# Stepwise substitutions in a minibinder against inositol diphosphatase DSP2

Target, DSP2 from Mesangiospermae: MQLEISPRQRSQQQKEEEGEHQQRAGEEAVGAVFSIEPWVDAAAVLVPPLNFAEVNDGIFRSGFPAADNFAFLLSLKLRSIVYLCPEPYPEENTRFLEQNGIKLHQFGIDGSKELLVNIPEEKIREALKVILDVRNQPVLIHCKRGKHRTGCVVGCLRKLQKWCLTSVFDEYQHFAAAKARSTDQRFMELFDTSSLMHLTASQC

Starting binder: GDEEKLAEIERLFEEAKANPDDEEGADRDLDRIFELYMELGGHPEVQKLLRRNRELTQELDEYREEKRKEEKRQ

Computed backbone of the complex, before any changes:
Amino acid sequence: MQLEISPRQRSQQQKEEEGEHQQRAGEEAVGAVFSIEPWVDAAAVLVPPLNFAEVNDGIFRSGFPAADNFAFLLSLKLRSIVYLCPEPYPEENTRFLEQNGIKLHQFGIDGSKELLVNIPEEKIREALKVILDVRNQPVLIHCKRGKHRTGCVVGCLRKLQKWCLTSVFDEYQHFAAAKARSTDQRFMELFDTSSLMHLTASQC
Amino acid sequence: GDEEKLAEIERLFEEAKANPDDEEGADRDLDRIFELYMELGGHPEVQKLLRRNRELTQELDEYREEKRKEEKRQ
């Protein structure tokens, strides 16, 4: 059996190019092959994950990506993902990351709406350390819907960047919309950035 | 088992879709669907369910935003 080994999917990209077909030396123009290729759909169908947006150059945000978003994620050339849910990452998503050298950093934050006035400030700090380290960029920050937990992390990032609170809240509310929570905004207002200030200078 | 989880997921999708004005109920349903996905692990349906959850979430967000715009226009 082989092999499946995995395979199928990636097998086609196995650089067989090389050889693709290896034997097509007489085939001549790759351009001619392309002109008859029915594979035009690969470039025309890049579907971003829910609520996708750029935060800064090399820092992106979204809701939970599914497999039909993977081609779009590859186009971002991600080095890492910051995953804010406490549940284990789904198996196919994990496999996608491993196959493409994308590192997962999980900082599980309970999303229960009823529980928390206590967002775990230390997890937000640890997530920001990963996000601000340029060696981890390009980085995608995501939770389930890309609104509350992602919004808190991005809002605290903006506070580190010295945005005024009105602007921080405006960005948060743009994504959370009707679901904006005053507890998230109060968390961002009270978030202590002093221990992280050294990270807002350009990190190399 | 997995069949019971998939049946519950389907019920929750239908409930959320049928009640778009019950924002808290629909969001609870989408959250519960997500929890059930994670319990399914490597089941073949997980990716289809993640996609359906995204699509319904987008539809509900668009519905809610249109209502807000109409109310602001007075």

All structures and binding effects here were predicted rather than measured, and are best read as informed guesses.

## Step 1: D31R and T57F

This variant's affinity was estimated to be far below that of the starting design, the first baseline. Binder Asp31, in helix 2, had formed a salt bridge with target Arg145, while binder Thr57, in helix 3, lay against target Leu50 and Arg145. The variant could not be placed reliably. Charge repulsion or a crowding ring could have been responsible.

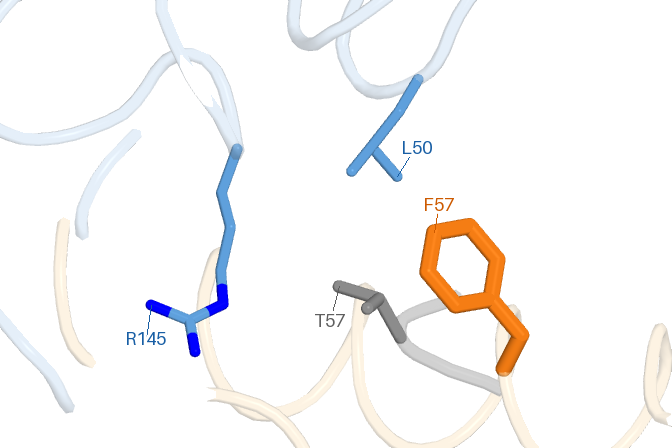
T57F overlaid on the earlier pose, with the old side chain gray, the new one orange, and target Leu50 and Arg145 blue. Throughout, dashed lines are the polar contacts of just the one model drawn; the description keeps to bonds found in a majority of the models.

## Step 2: E23Y, E35L, R54K and D61N

With these substitutions, the modelled complex weakened sharply and lost any clear arrangement. Binder Glu23 and Glu35 had only grazed the target. In helix 3, however, Arg54 had rested on target Pro49 and Leu50, paired with Asp68 and hydrogen-bonded to Asn69, while binder Asp61 paired with target Lys147. Lysine keeps the charge but lacks arginine's broad hydrogen-bonding group, and asparagine is neutral, so either may have hurt.

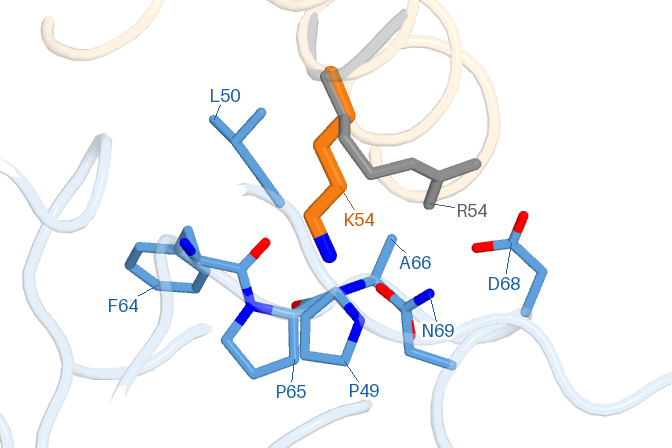
R54K overlaid on the earlier pose, near target Pro49, Leu50, Asp68 and Asn69.

## Step 3: Q47V

In the Q47V variant, predicted recognition of the target was much poorer, with no dependable binding mode. Binder Gln47, in helix 3, had hydrogen-bonded to target Asn93 and the Ala67 backbone, and leaned on Ala67 and Glu92. Valine is shorter and its side chain cannot hydrogen-bond, so this lone substitution probably removed a polar anchor.

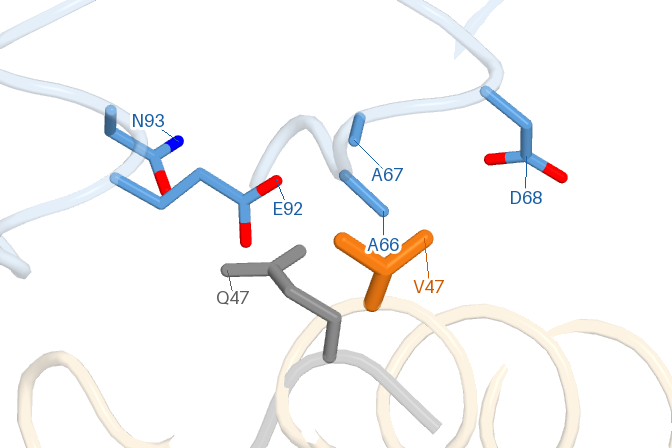
Q47V near target Ala67, Glu92 and Asn93.

## Step 4: N53W and K72A

In this variant, the computed interaction was greatly strengthened, and it became the baseline. Binder Asn53, in helix 3, had made no lasting contact. In a shifted pose, Trp53 lay against target Leu50, Lys144 and Arg145. An indole ring suits both leucine and the hydrocarbon stems of basic residues. Binder position 72 stayed out of contact, making N53W the likelier cause, although it was not tested alone.

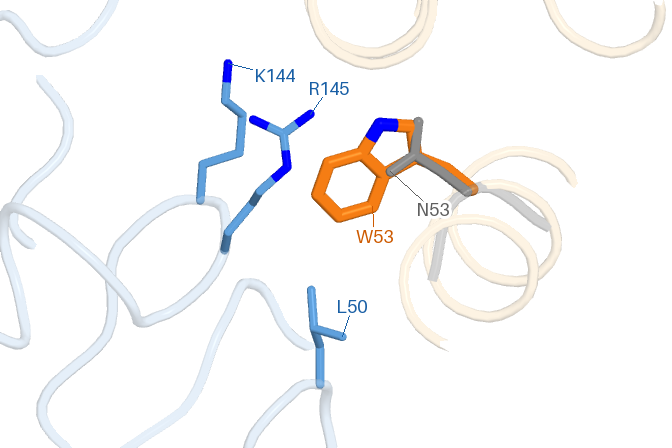
N53W beside target Leu50, Lys144 and Arg145, with the old binder overlaid on the new pose.

## Step 5: D31N, F34R, G42S and D61R

Affinity was estimated to fall far below the baseline, and no reliable placement emerged. Binder Asp31 had been bridging target Lys144 and Arg145, and binder Phe34, in helix 2, had covered target Phe64 and Lys144. The binder's loop residue Gly42 only brushed target Glu91. Arginines at 34 and 61 would face target Lys144 and Lys147, suggesting repulsion.

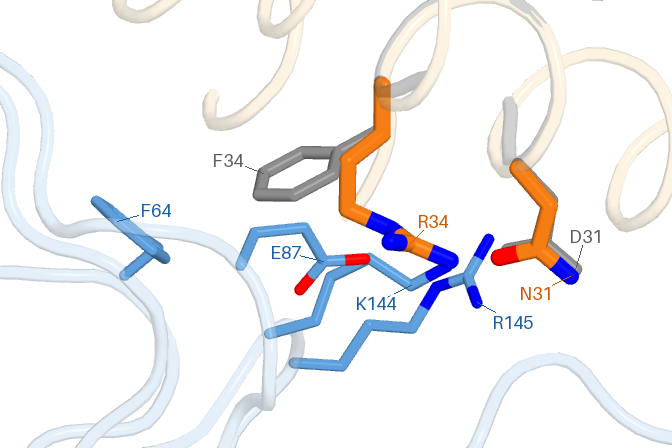
F34R and D31N overlaid on the earlier pose, near target Phe64, Lys144 and Arg145.

## Step 6: D31M and R68L

These substitutions severely weakened the predicted complex, leaving its geometry uncertain. Methionine could not reproduce binder Asp31's salt bridges to target Lys144 and Arg145. Binder Arg68, late in helix 3, had merely skimmed target Ala177 and Ala178, so losing the polar group at 31 seemed the more plausible cause.

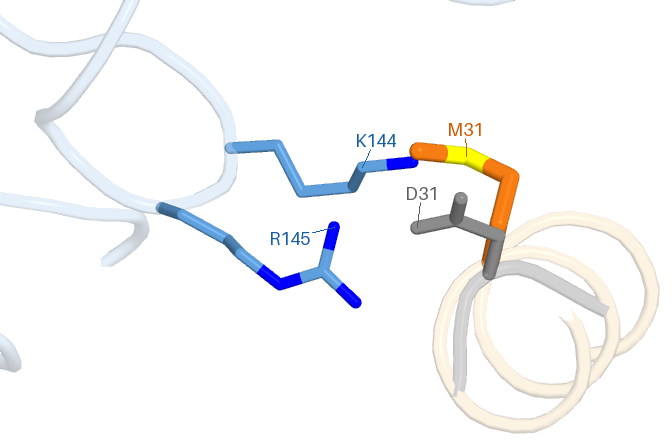
D31M overlaid on the earlier pose, beside target Lys144 and Arg145.

## Step 7: D31N and L49A

Predicted recognition remained about the same, and the baseline was kept. Binder Asn31 replaced the salt bridges with hydrogen bonds to the same target residues, Lys144 and Arg145. Binder position 49 made no steady contact either way, while binder Arg64 came near the like-charged target Lys179. A small hydrogen-bond acceptor apparently sufficed at 31, so D31N alone probably did not explain step 5.

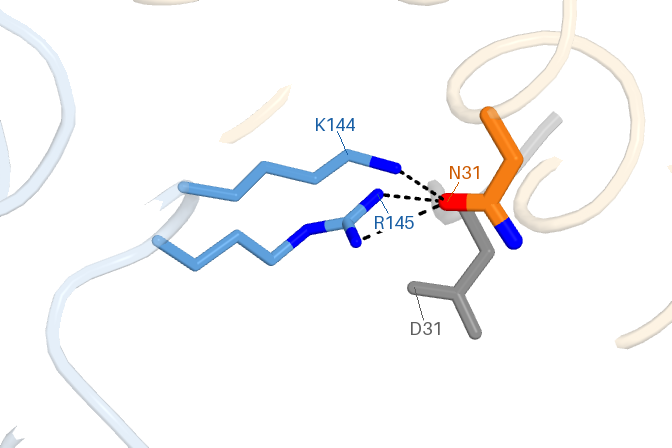
D31N beside target Lys144 and Arg145.

## Step 8: E23R, L30A, F34M and D61L

The modelled interaction was drastically weakened, with no credible docking. Binder Glu23 had lacked a stable partner, and binder Leu30 had just reached target Arg145. Likelier losses were binder Phe34's aromatic contact with target Phe64 and binder Asp61's salt bridge to target Lys147, though their effects could not be separated.

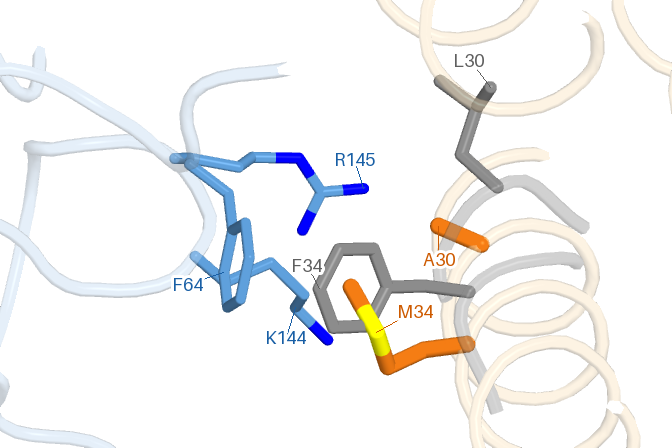
F34M and L30A overlaid on the earlier pose, near target Phe64, Lys144 and Arg145.

## Step 9: R52K and R54V

This variant's affinity was estimated to be lower than the baseline's. Binder position 52 remained uninvolved. Binder Val54 still touched target Leu50 but gave up arginine's contacts with Pro49, Asp68 and Asn69. The pose moved, and binder Arg51 also left target Asp68. Position 54 seemed to need both reach and a polar tip.

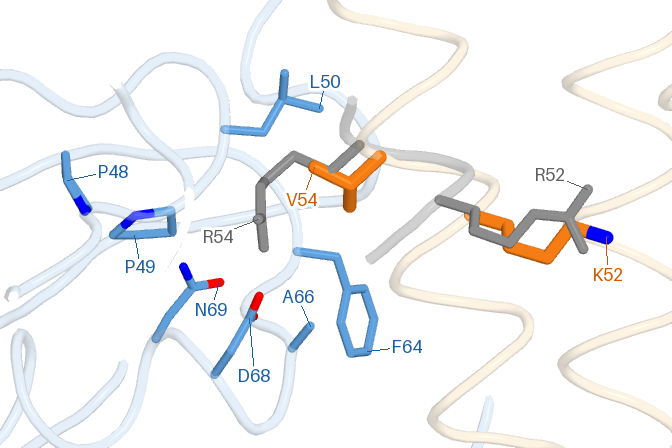
R54V and R52K, with target Pro49, Leu50, Asp68 and Asn69.

## Step 10: E10Q, Y37W, M38H and R68S

With these substitutions, the predicted complex held much as before, so the baseline stayed. In helix 2, Tyr37 had grazed target Pro90 and Asn93, whereas Trp37 settled against Phe64 and Pro90. Binder His38 kept methionine's contact with target Glu87 but exchanged Pro90 for Phe64. Binder Gln10 and Ser68 made no steady contacts, and binder Glu55 approached the like-charged target Asp68. The added ring contacts brought no net gain.

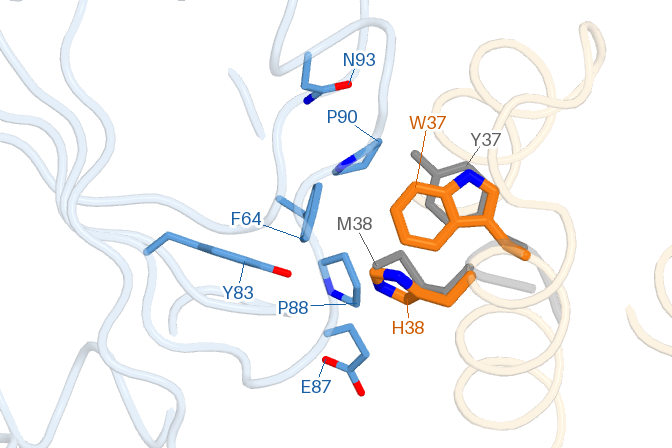
M38H and Y37W near target Phe64, Glu87 and Pro90.

## Step 11: E35K

In the E35K variant, computed recognition was essentially unchanged, and the substitution was not carried forward. Binder position 35, in helix 2, had no persistent target partner with either charge, which probably explained the indifference.

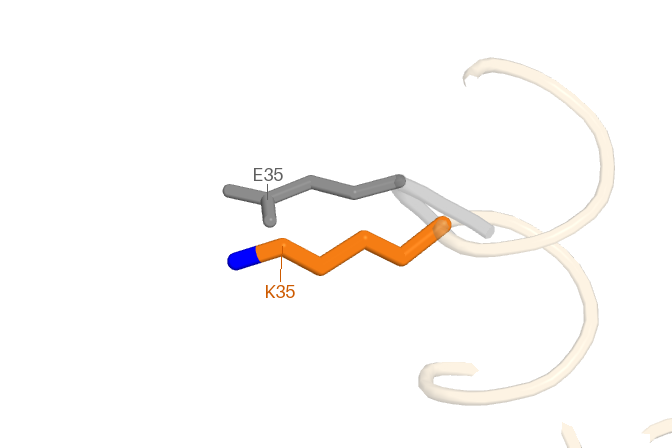
E35K, with no target residue near enough to draw.

## Step 12: D31N, E45D, L50D and R51F

The predicted interaction was greatly weakened, and the binder had no trustworthy position. D31N had been tolerated in step 7, and binder Glu45 was out of contact. In helix 3, binder Leu50 had nestled against target Phe64 and Ala66, and binder Arg51 against target Asp68. Burying an aspartate on that nonpolar patch, or losing a positive charge beside Asp68, could each have been costly.

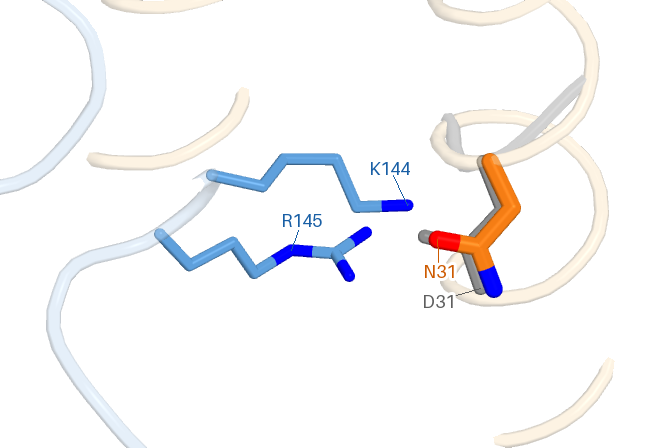
D31N overlaid on the earlier pose, near target Lys144 and Arg145.

## Step 13: K17E, L49H, R64W and E71A

This variant's affinity was estimated to be higher, making it the new baseline. None of these binder positions, in helices 1 and 3, steadily touched the target before or after. Elsewhere, binder Glu23 gained a salt bridge to target Lys179 and binder Asp27 to target Arg145, although binder Glu55 neared target Asp68. Removing positive charge may have suited this basic surface, but the effect appeared indirect and could not be assigned to one substitution.

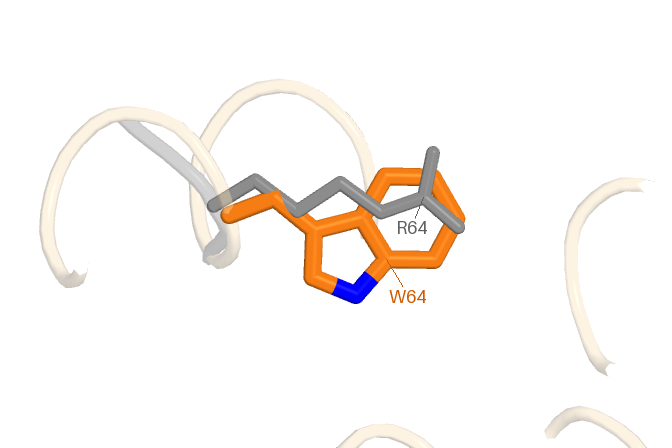
R64W, with the old binder overlaid on the new pose and no target residue near enough to draw.

## Step 14: L30K and E59R

With this pair, the modelled complex weakened greatly and had no well-defined pose. Binder Leu30, in helix 2, had lightly touched target Arg145, and binder Glu59, in helix 3, had no steady partner. Those sparse contacts did not explain the loss. Lys30 may have repelled Arg145 or disturbed the binder's own packing.

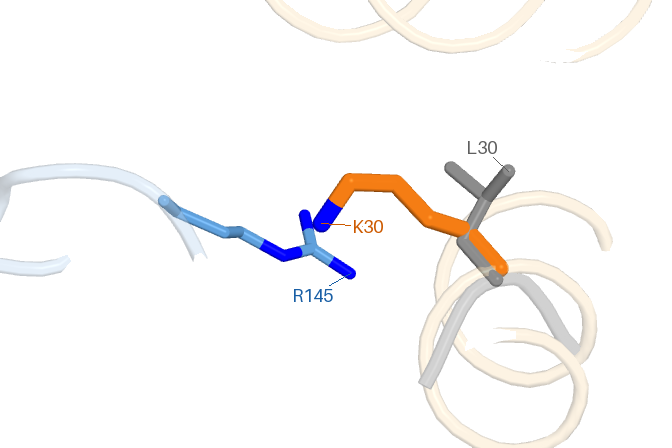
L30K overlaid on the earlier pose, beside target Arg145.

## Step 15: E35K

On the newer baseline, E35K again left predicted recognition about level and was not kept. Neither glutamate nor lysine at this binder position engaged the target, suggesting that charge mattered little this far from a partner.

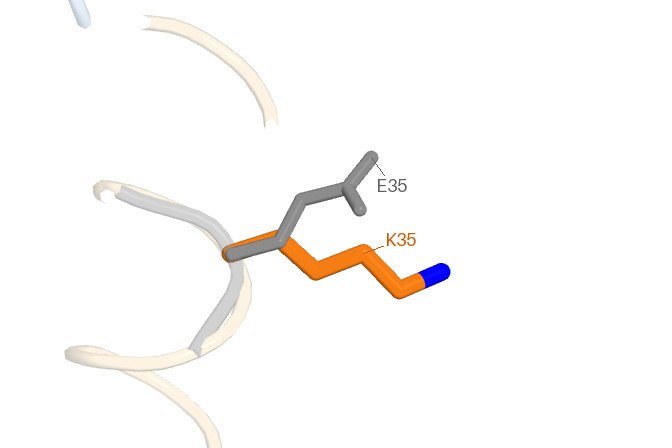
E35K, with no target residue within drawing range.

## Step 16: Q47E, L50F, L60A and R68L

The computed interaction was strongly weakened. Binder Glu47 only brushed target Ala66 and Ala67, losing glutamine's hydrogen bond to the Ala67 backbone and its contact with Glu92. Glutamate lacks an amide donor and may have been repelled by Glu92. Binder Phe50 still met target Phe64 and Ala66, binder Leu68 still met target Ala178, and binder position 60 stayed clear. The pose shifted, costing binder Asp27 its backbone hydrogen bond with target Arg145 and separating binder Arg51 and Arg54 from target Asp68 and Pro49, respectively. Q47E was a reasonable suspect given step 3, but was not isolated.

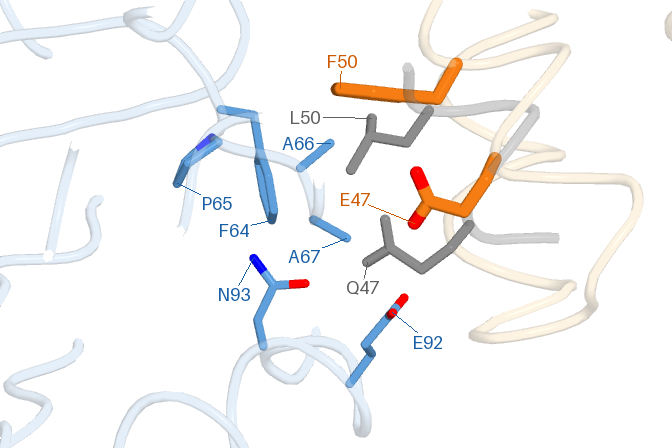
Q47E and L50F near target Phe64, Ala66, Ala67 and Glu92.

## Step 17: D27L, D31N, L50I and D61N

Affinity was estimated to be far lower than the baseline's, with no convincing placement. Binder Asp27, in helix 2, had paired with target Arg145 and Lys179. Neutralizing it along with Asp31 and Asp61 stripped away most of the acids facing the target's basic residues, which probably mattered. Isoleucine at binder position 50 may also have fitted target Phe64 and Ala66 less well.

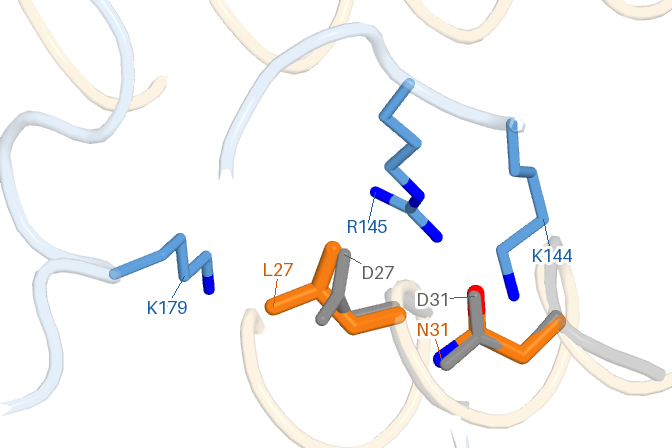
D31N and D27L overlaid on the earlier pose, near target Lys144, Arg145 and Lys179.

## Step 18: Y37T

Owing to Y37T, the predicted complex strengthened, and the substitution was kept. Binder Tyr37 had only skimmed target Pro90 and Asn93, and Thr37 made no steady contact. Binder Val46 now rested on Pro90, while binder Leu50 lost target Ala66. The smaller side chain may have let helix 3 settle differently, though the tryptophan in step 10 suggested that bulk could also be accommodated.

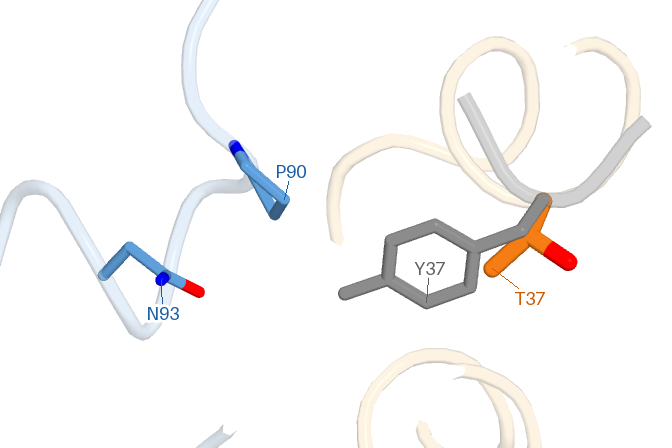
Y37T near target Pro90 and Asn93.

## The resulting design

The best design came from step 18 and carried K17E, Y37T, L49H, N53W, R64W, E71A and K72A. It was predicted to bind far better than the start, through a confidently modelled interface.

Final binder: GDEEKLAEIERLFEEAEANPDDEEGADRDLDRIFELTMELGGHPEVQKHLRRWRELTQELDEYWEEKRKEAARQ

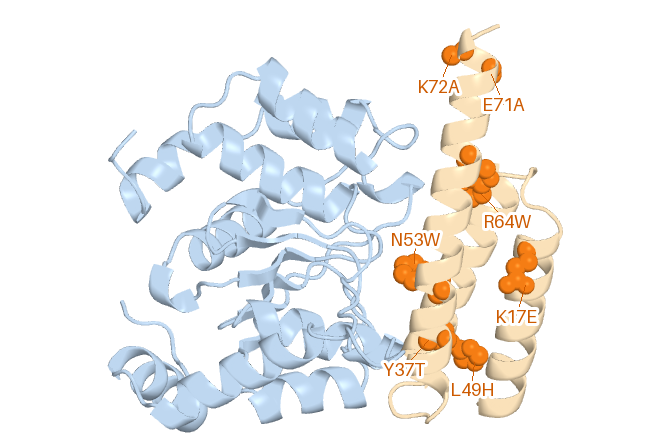
The final complex, with the target pale blue, the binder pale orange and the substituted side chains as orange spheres.

## What this target wants

The predictions favored acidic binder residues at 23, 27, 31 and 61, facing target Lys144, Arg145, Lys147 and Lys179, although asparagine could serve at 31. They favored nonpolar cover for target Phe64 and Pro90 from binder Phe34, Met38, Val46 and Leu50, and a large aromatic at 53 against target Leu50, Lys144 and Arg145. A small threonine was preferred to tyrosine at binder position 37.

Binder Gln47 supplied a long, neutral amide for target Ala67 and Asn93, and binder Arg54 a long, basic side chain for target Asp68 and Asn69. The predictions argued against shortening either one, putting positive charge opposite the basic patch, or placing an acid against Phe64. Of these cautions, only the one for Gln47 rested on a substitution tested alone.